# Mutating a minibinder against a Plantactinospora DUF4352 protein

The target is a DUF4352 domain-containing protein from Plantactinospora.

Target sequence: MAADSKPLPGSTLPGTKLKFGQEAVITVGVGPGRSLVGLTVTGVERGTAEDLEVVRASVPTVGDRPVGSLYFVKAVLENKDGRHFDSSYSGPLLRGTTESGEDAAALRLAFIEIGLLNCPMGAPPPPEFSTRGGRRDHCQIVFSSPANPVTSVGFQAESGKPDITWE

Starting binder: LNLIREKFRAPIEAVKEDPKEAIDVKVKGVLINLGFLEEEEIEEILDELRKVIEEGGDPDALYDLLEEKITKKYDAYLVKNFGQ

Co-folded model of the target and the binder:
């Protein structure tokens, strides 16, 4: 997946290793539209079978496919610059890595807002996020087997550079 | 509901005022944020949008082009990552 944004000054360096709950500063947007957002990954939660059924019903191409178990990568975003964010921005793309070191398949949405209260992936930014210091919850759905849980989270701040990671 | 058209509403309105910046910055930013397009795929889409505008096309025609291209790539992404 492409990350085509040259980081602004103040962005956390690629390859930085953080613990869950620690904030990275990332650059969002392209060229003159760039701004700084605080990204705090707080943890990974395993979804229930009921959660998976909601996803299957909401995303027809997932449907009955053997995607494994859901994991919710939970994060909080903070608007550092006071830039306006509208429905065009879905939040940063987060990667899951399993205990065995494998990439977990990430759900990407083009058409759909998932109606899970615990992981409202695809929801547009609320108006209060468009202020300096404004915050919102962010969630990324990823899939892996129950025997190989997701234990680490990554964000690629620059193409070809190591992820900023949380664990 | 079809969220693709909603995600591109503000960028496409911006094309009506400053086509080059809207495409190179705003549309490109949305395409990157979708998370399933490779860099080459993004540039191909952008080039097609630029061609439509350079030939005098209506910015509102970009919705159908974006929806078609993105839907096809998304279906391919799902097959690759969750298919047979």
């Amino acid at each position: 997946m492409a990350a085509d944004s040259k980081p602004l000054p103040g962005s956390t360096l690629p390859g930085t290793k953080l613990k869950f709950g620690q904030e990275a500063v990332i650059t969002v947007g392209v060229g003159p539209g760039r701004s700084l957002v605080g990204l705090t990954v707080t943890g990974v939660e395993r979804g229930t079978a009921e959660d998976l059924e909601v996803v299957r019903a909401s995303v027809p191409t997932v449907g009955d496919r053997p995607v494994g178990s859901l994991y919710f990568v939970k994060a909080v975003l903070e608007n550092k610059d006071g830039r306006h964010f509208d429905s065009s921005y879905s939040g940063p793309l987060l990667r899951g890595t399993t205990e065995s070191g494998e990439d977990a398949a990430a759900l990407r949405l083009a058409f759909i807002e998932i109606g899970l209260l615990n992981c409202p992936m695809g929801a547009p930014p609320p108006p209060e996020f468009s202020t300096r210091g404004g915050r919102r919850d962010h969630c990324q759905i990823v899939f892996s087997s129950p025997a190989n849980p997701v234990t680490s989270v990554g964000f690629q701040a620059e193409s070809g550079k190591p992820d900023i990671t949380w664990e | 509901l079809n969220l693709i058209r909603e995600k591109f509403r503000a960028p496409i309105e911006a094309v009506k005022e400053d086509p080059k910046e809207a495409i190179d910055v705003k549309v490109k930013g949305v395409l990157i944020n979708l998370g399933f397009l490779e860099e080459e795929e993004i540039e191909e889409i952008l080039d097609e949008l630029r061609k439509v505008i350079e030939e005098g096309g209506d910015p509102d025609a970009l919705y159908d082009l974006l929806e078609e291209k993105i839907t096809k790539k998304y279906d391919a992404y799902l097959v690759k990552n969750f298919g047979q």

All structures and effects on binding described here are computed, not measured in an experiment.

## Round 1: K7→E + Y74→F

The binder's K7 hydrogen-bonds to target S88 and S90. Its Y74 lies against target R108, A110 and F111 and hydrogen-bonds to the R108 backbone.

With both mutated, the modelled interface deteriorates sharply, and the binder has no reliable placement. Reversing the charge at 7 or removing the hydroxyl at 74 could be responsible. The starting design remains the baseline.

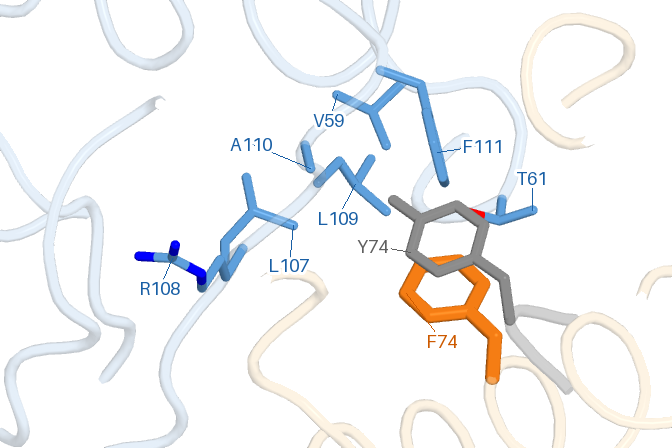
Y74→F near target R108, A110 and F111, with the old side chain in gray, the new one in orange and target residues in blue. Each close-up shows one of several predicted models, with close polar atoms joined by dashes; the text goes by what most predictions agree on, which may be fewer bonds.

## Round 2: I32→E + Y74→A

Binder I32 rests against target D4, while Y74 covers the target's R108, A110 and F111.

The modelled interface deteriorates, so the pair is dropped. E32 only grazes target V30, and A74 retains just F111. Alanine covers much less surface than tyrosine, and glutamate may be repelled by the target's acidic D4, but the two effects cannot be separated.

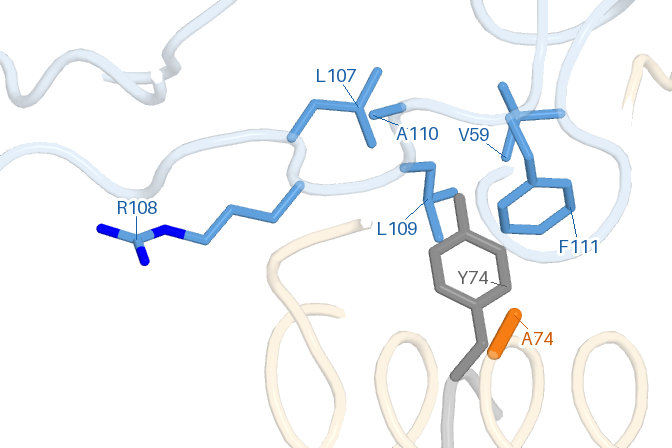
Y74→A beside target R108, L109, A110 and F111.

## Round 3: F82→Q

Near the binder's C-terminus, F82 sits against target V67, A105 and F143.

This single mutation makes the modelled interface deteriorate severely, leaving no trustworthy pose, and it is discarded. Those target residues are all nonpolar, so a polar amide is probably a poor substitute for the phenyl ring.

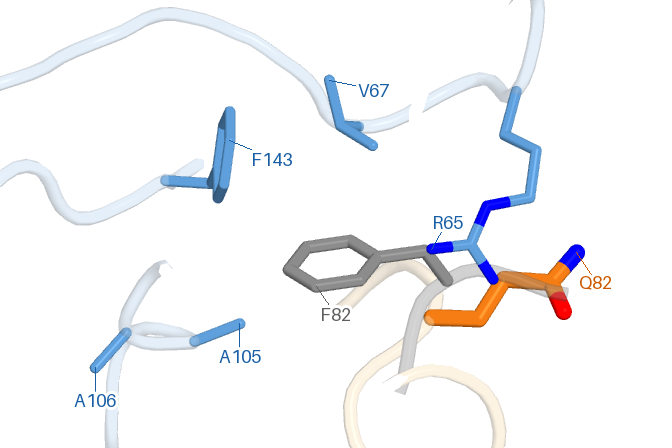
F82→Q among target V67, A105 and F143.

## Round 4: F36→L

F36, in the loop after the binder's third helix, leans on target R108 and A110.

The modelled interface improves, and L36 joins the baseline. Leucine keeps only the R108 contact, and binder N33 loses its hydrogen bond to the target S90 backbone, so the contacts do not explain the gain. A smaller side chain that is still hydrophobic may simply fit better here.

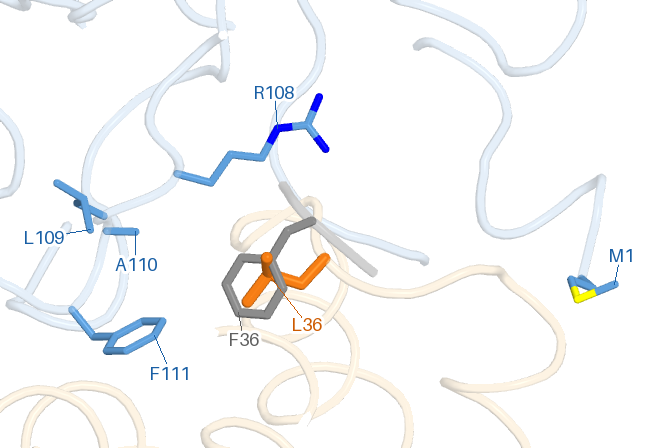
F36→L next to target R108 and A110.

## Round 5: E39→N + F82→Y

In the baseline, binder E39 touches target M1, and F82 meets target R65, A105 and F143.

A steep deterioration of the modelled interface rules this pair out. N39 has no lasting contact, while Y82 stays by target A105 and F143 and adds hydrogen bonds with R65 and the A106 backbone. Burying a hydroxyl may cost more than it returns, though the change at 39 could equally be to blame.

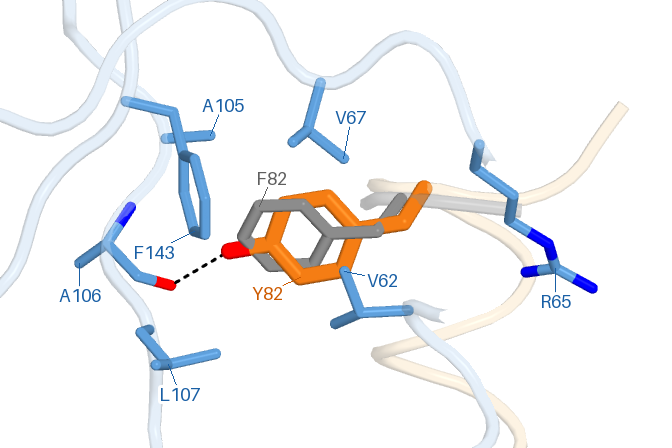
F82→Y with target R65, V67, A105, A106 and F143.

## Round 6: A10→P + Y74→Q

A10, in a binder loop, only brushes target D86 and S88. Binder Y74 now lies against target R108, L109 and F111.

Together they improve the modelled interface, and both enter the baseline. P10 makes no steady contact, while Q74 touches target L109 and hydrogen-bonds to the A110 backbone. The binder shifts: its K7 trades a hydrogen bond with target S88 for one with S87, and its K26 gains a salt bridge to target D86 and a hydrogen bond to S88.

Proline may stiffen the loop, and glutamine's amide may suit the target's exposed backbone. Neither is tested alone, so the credit belongs to the pair.

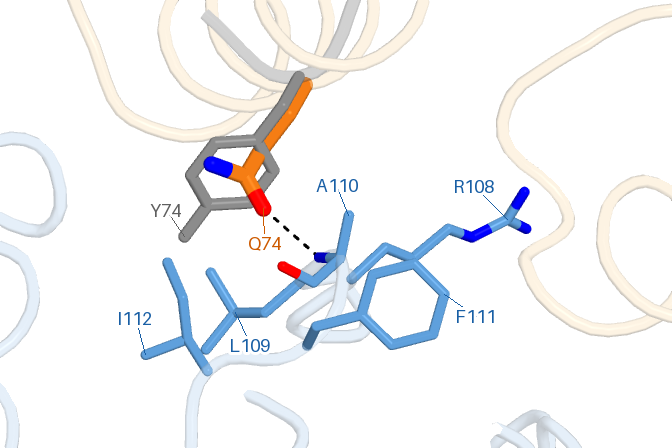
Y74→Q alongside target R108, L109, A110 and F111.

## Round 7: E43→I

E43, on the binder's fourth helix, makes only glancing contact with target A2.

Here the modelled interface deteriorates, and glutamate stays. I43 finds no stable partner, and elsewhere binder K28 loses its hydrogen bond to the target A3 backbone. The local contacts explain little, though an exposed helical position may favor glutamate over a greasy, branched side chain.

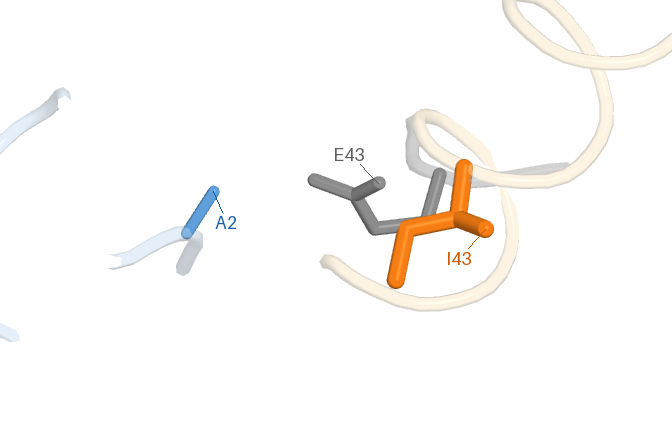
E43→I near target A2.

## Round 8: L34→F

L34, at the end of the binder's third helix, nestles against target A110 and F111.

The modelled interface deteriorates badly, so leucine is retained. F34 contacts target R108 and A110 but not F111. The binder shifts, losing the hydrogen bonds from its K7 to target S87 and from its N33 to the target G91 backbone. The ring is probably too bulky for the space leucine fills.

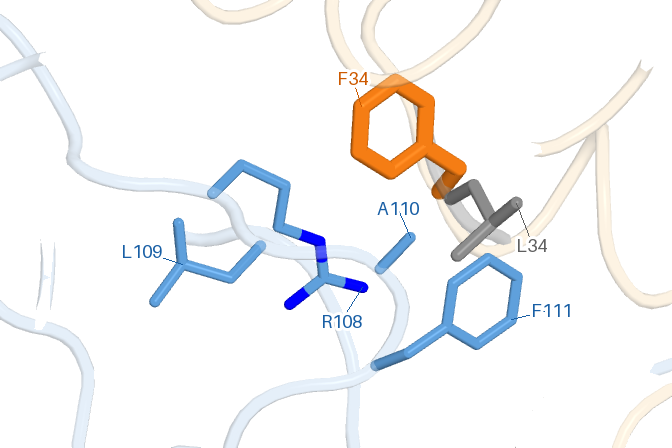
L34→F beside target R108, A110 and F111.

## Round 9: R9→E

The binder's loop residue R9 just reaches target D86.

Reversing its charge brings a large deterioration in the modelled interface and is not kept. E9 has no persistent contact, and distant binder L78 loses target V59 and L109. Repulsion from the target's acidic D86 is plausible, but such a faint original contact does not account for the size of the effect.

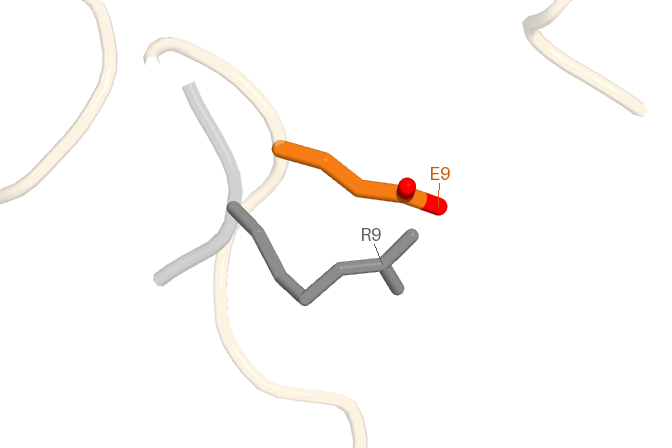
R9→E, with no target residue close enough to be drawn.

## Round 10: K26→T + R50→I

Binder K26 forms a salt bridge with target D86 and a hydrogen bond with S88. Binder R50 skims target M1 and A2.

The modelled interface deteriorates heavily, and the baseline stands. Neither new residue holds a target contact. Threonine is short and uncharged, so losing the salt bridge is a likely cause, although R50→I may contribute.

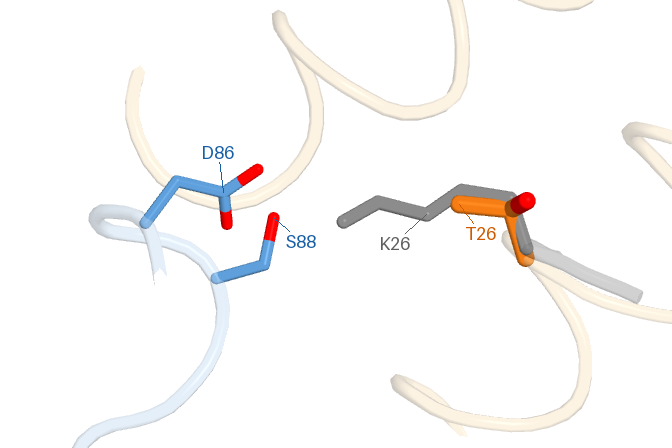
K26→T opposite target D86 and S88.

## Round 11: L36→Q

The binder's L36 rests on target R108.

With glutamine there, the modelled interface deteriorates markedly, and L36 stays. Q36 hydrogen-bonds with target R108 and the L109 backbone, but the binder moves, and its K26 lets go of target D86 and S88. The new polar contacts seem to come at the expense of a better overall placement. Of the three residues tried here, the compact hydrophobic one fares best.

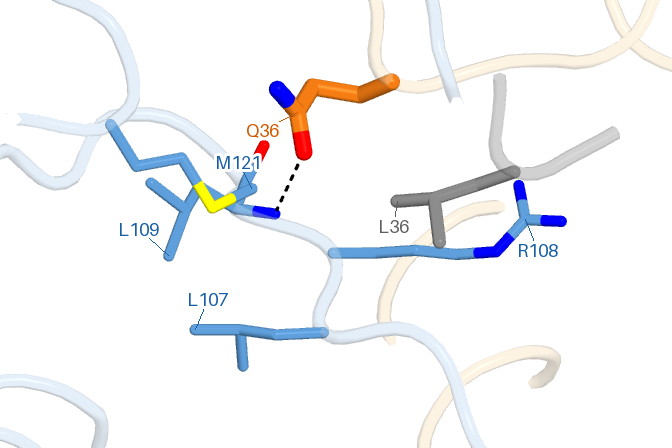
L36→Q near target R108 and L109, with the old binder laid onto the new pose.

## Round 12: Q74→A + F82→L

Binder Q74 touches target L109 and hydrogen-bonds to the A110 backbone. Binder F82 is now surrounded by target T61, V62, R65, A105, A106, L107 and F143.

This pair also deteriorates the modelled interface and is set aside. A74 keeps L109 but loses the hydrogen bond, L82 reaches only target V67 and F143, and the pose shifts. Leucine may underfill the ring's site, although the missing amide at 74 could matter as much.

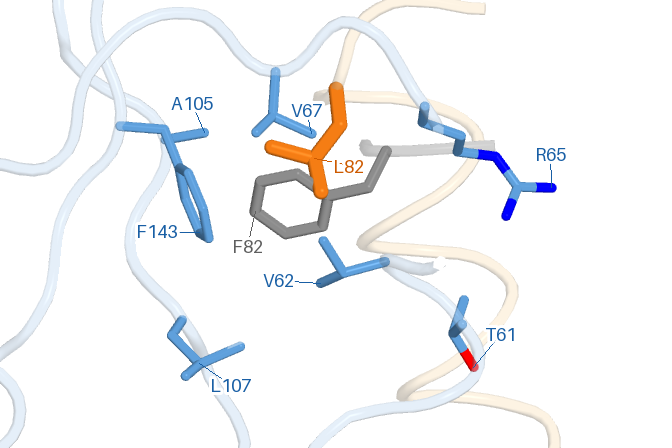
F82→L amid target T61, R65, V67, A105 and F143.

## Round 13: E21→K + L34→R

On the binder's third helix, E21 lies against target P32, and L34 against target A110 and F111.

The result is a major deterioration of the modelled interface, and neither mutation survives. K21 loses P32. R34 gives up F111 and hydrogen-bonds to target S90 and the backbones of S88 and A110. A long, charged side chain probably suits this nonpolar spot poorly, but the charge reversal at 21 clouds the reading.

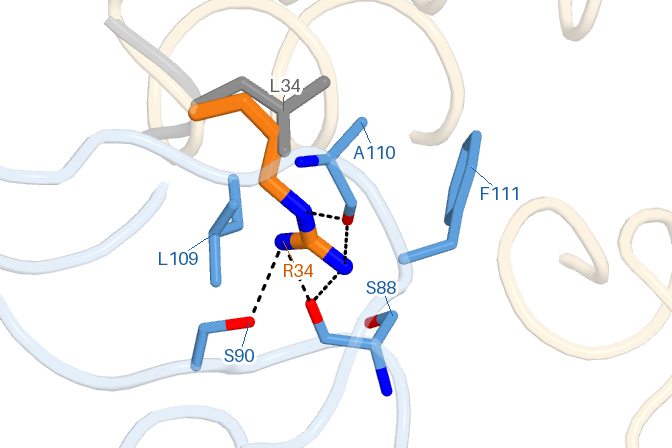
R34 replacing leucine near target S88, S90, A110 and F111.

## Round 14: E21→Q

Binder E21, which touches target P32, now changes alone.

The modelled interface is essentially unchanged, and the baseline keeps E21. Glutamine makes the same P32 contact, suggesting that the negative charge is dispensable when the shape is preserved.

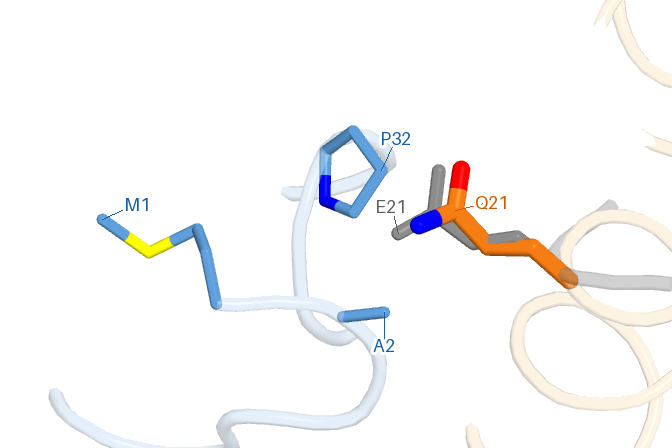
E21→Q next to target P32.

## Round 15: I4→K + Q74→K

I4, on the binder's first helix, contacts target F111. Binder Q74 holds target L109 and the A110 backbone.

The two lysines make the modelled interface deteriorate drastically and are rejected. The binder adopts a different pose, with K4 lacking steady contacts and K74 only grazing target T61, R108 and I112. Lost hydrophobic contact with F111 or a positive charge near R108 could each play a part.

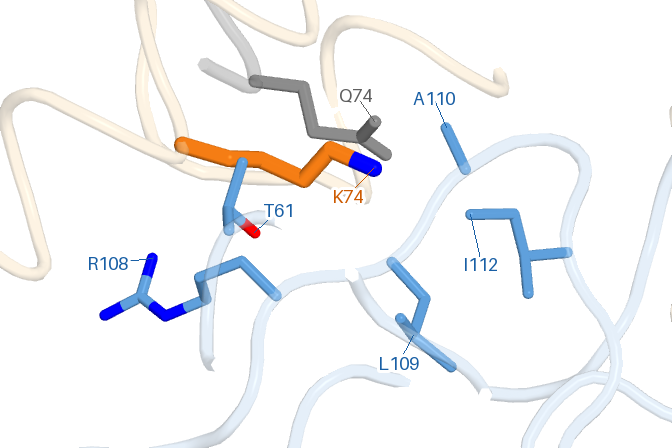
Q74→K near target T61, R108, L109, A110 and I112.

## What this target favors

The best design is the baseline from round 6, carrying A10→P + F36→L + Y74→Q. Its modelled interface is greatly improved over the start and is predicted with confidence.

Final binder: LNLIREKFRPPIEAVKEDPKEAIDVKVKGVLINLGLLEEEEIEEILDELRKVIEEGGDPDALYDLLEEKITKKQDAYLVKNFGQ

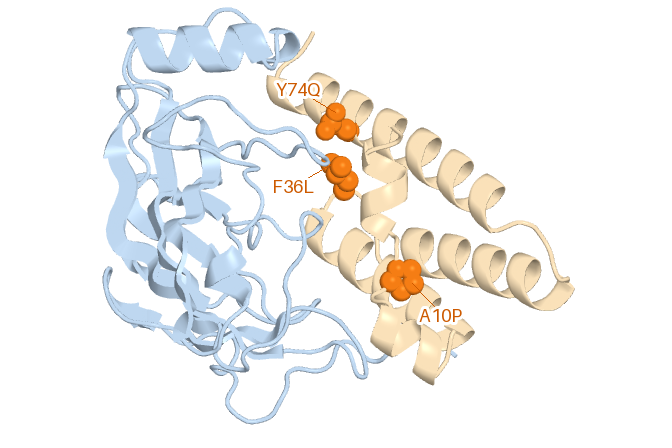
The final complex, with the target in pale blue, the binder in pale orange and the side chains that differ from the start as orange spheres.

The predictions favor a binder that wraps the target's A105–F111 loop in well-sized hydrophobic side chains. Binder I4, V30 and L34 gather around target F111, L36 rests on R108, and L78 covers V59, T61 and L109. Leucine is preferred to phenylalanine at both 34 and 36. At 82, phenylalanine is the favored fit for the site around target A105 and F143.

Polar contacts complete the predicted interface. Binder Q74, which arrives together with P10, hydrogen-bonds to the target A110 backbone, and binder Y77 to target A106 and R108. Binder K7 and K26 engage the target's D86–S88 stretch, where keeping positive residues, R9 included, appears favorable. Binder position 21 accepts either glutamate or glutamine.

The predictions argue against glutamine at binder position 36 or 82, extra bulk at 34, glutamate at 9 and isoleucine at 43. They also caution against chasing hydrogen bonds: designs that add them at 34, 36 or 82 all end up with a poorer modelled interface.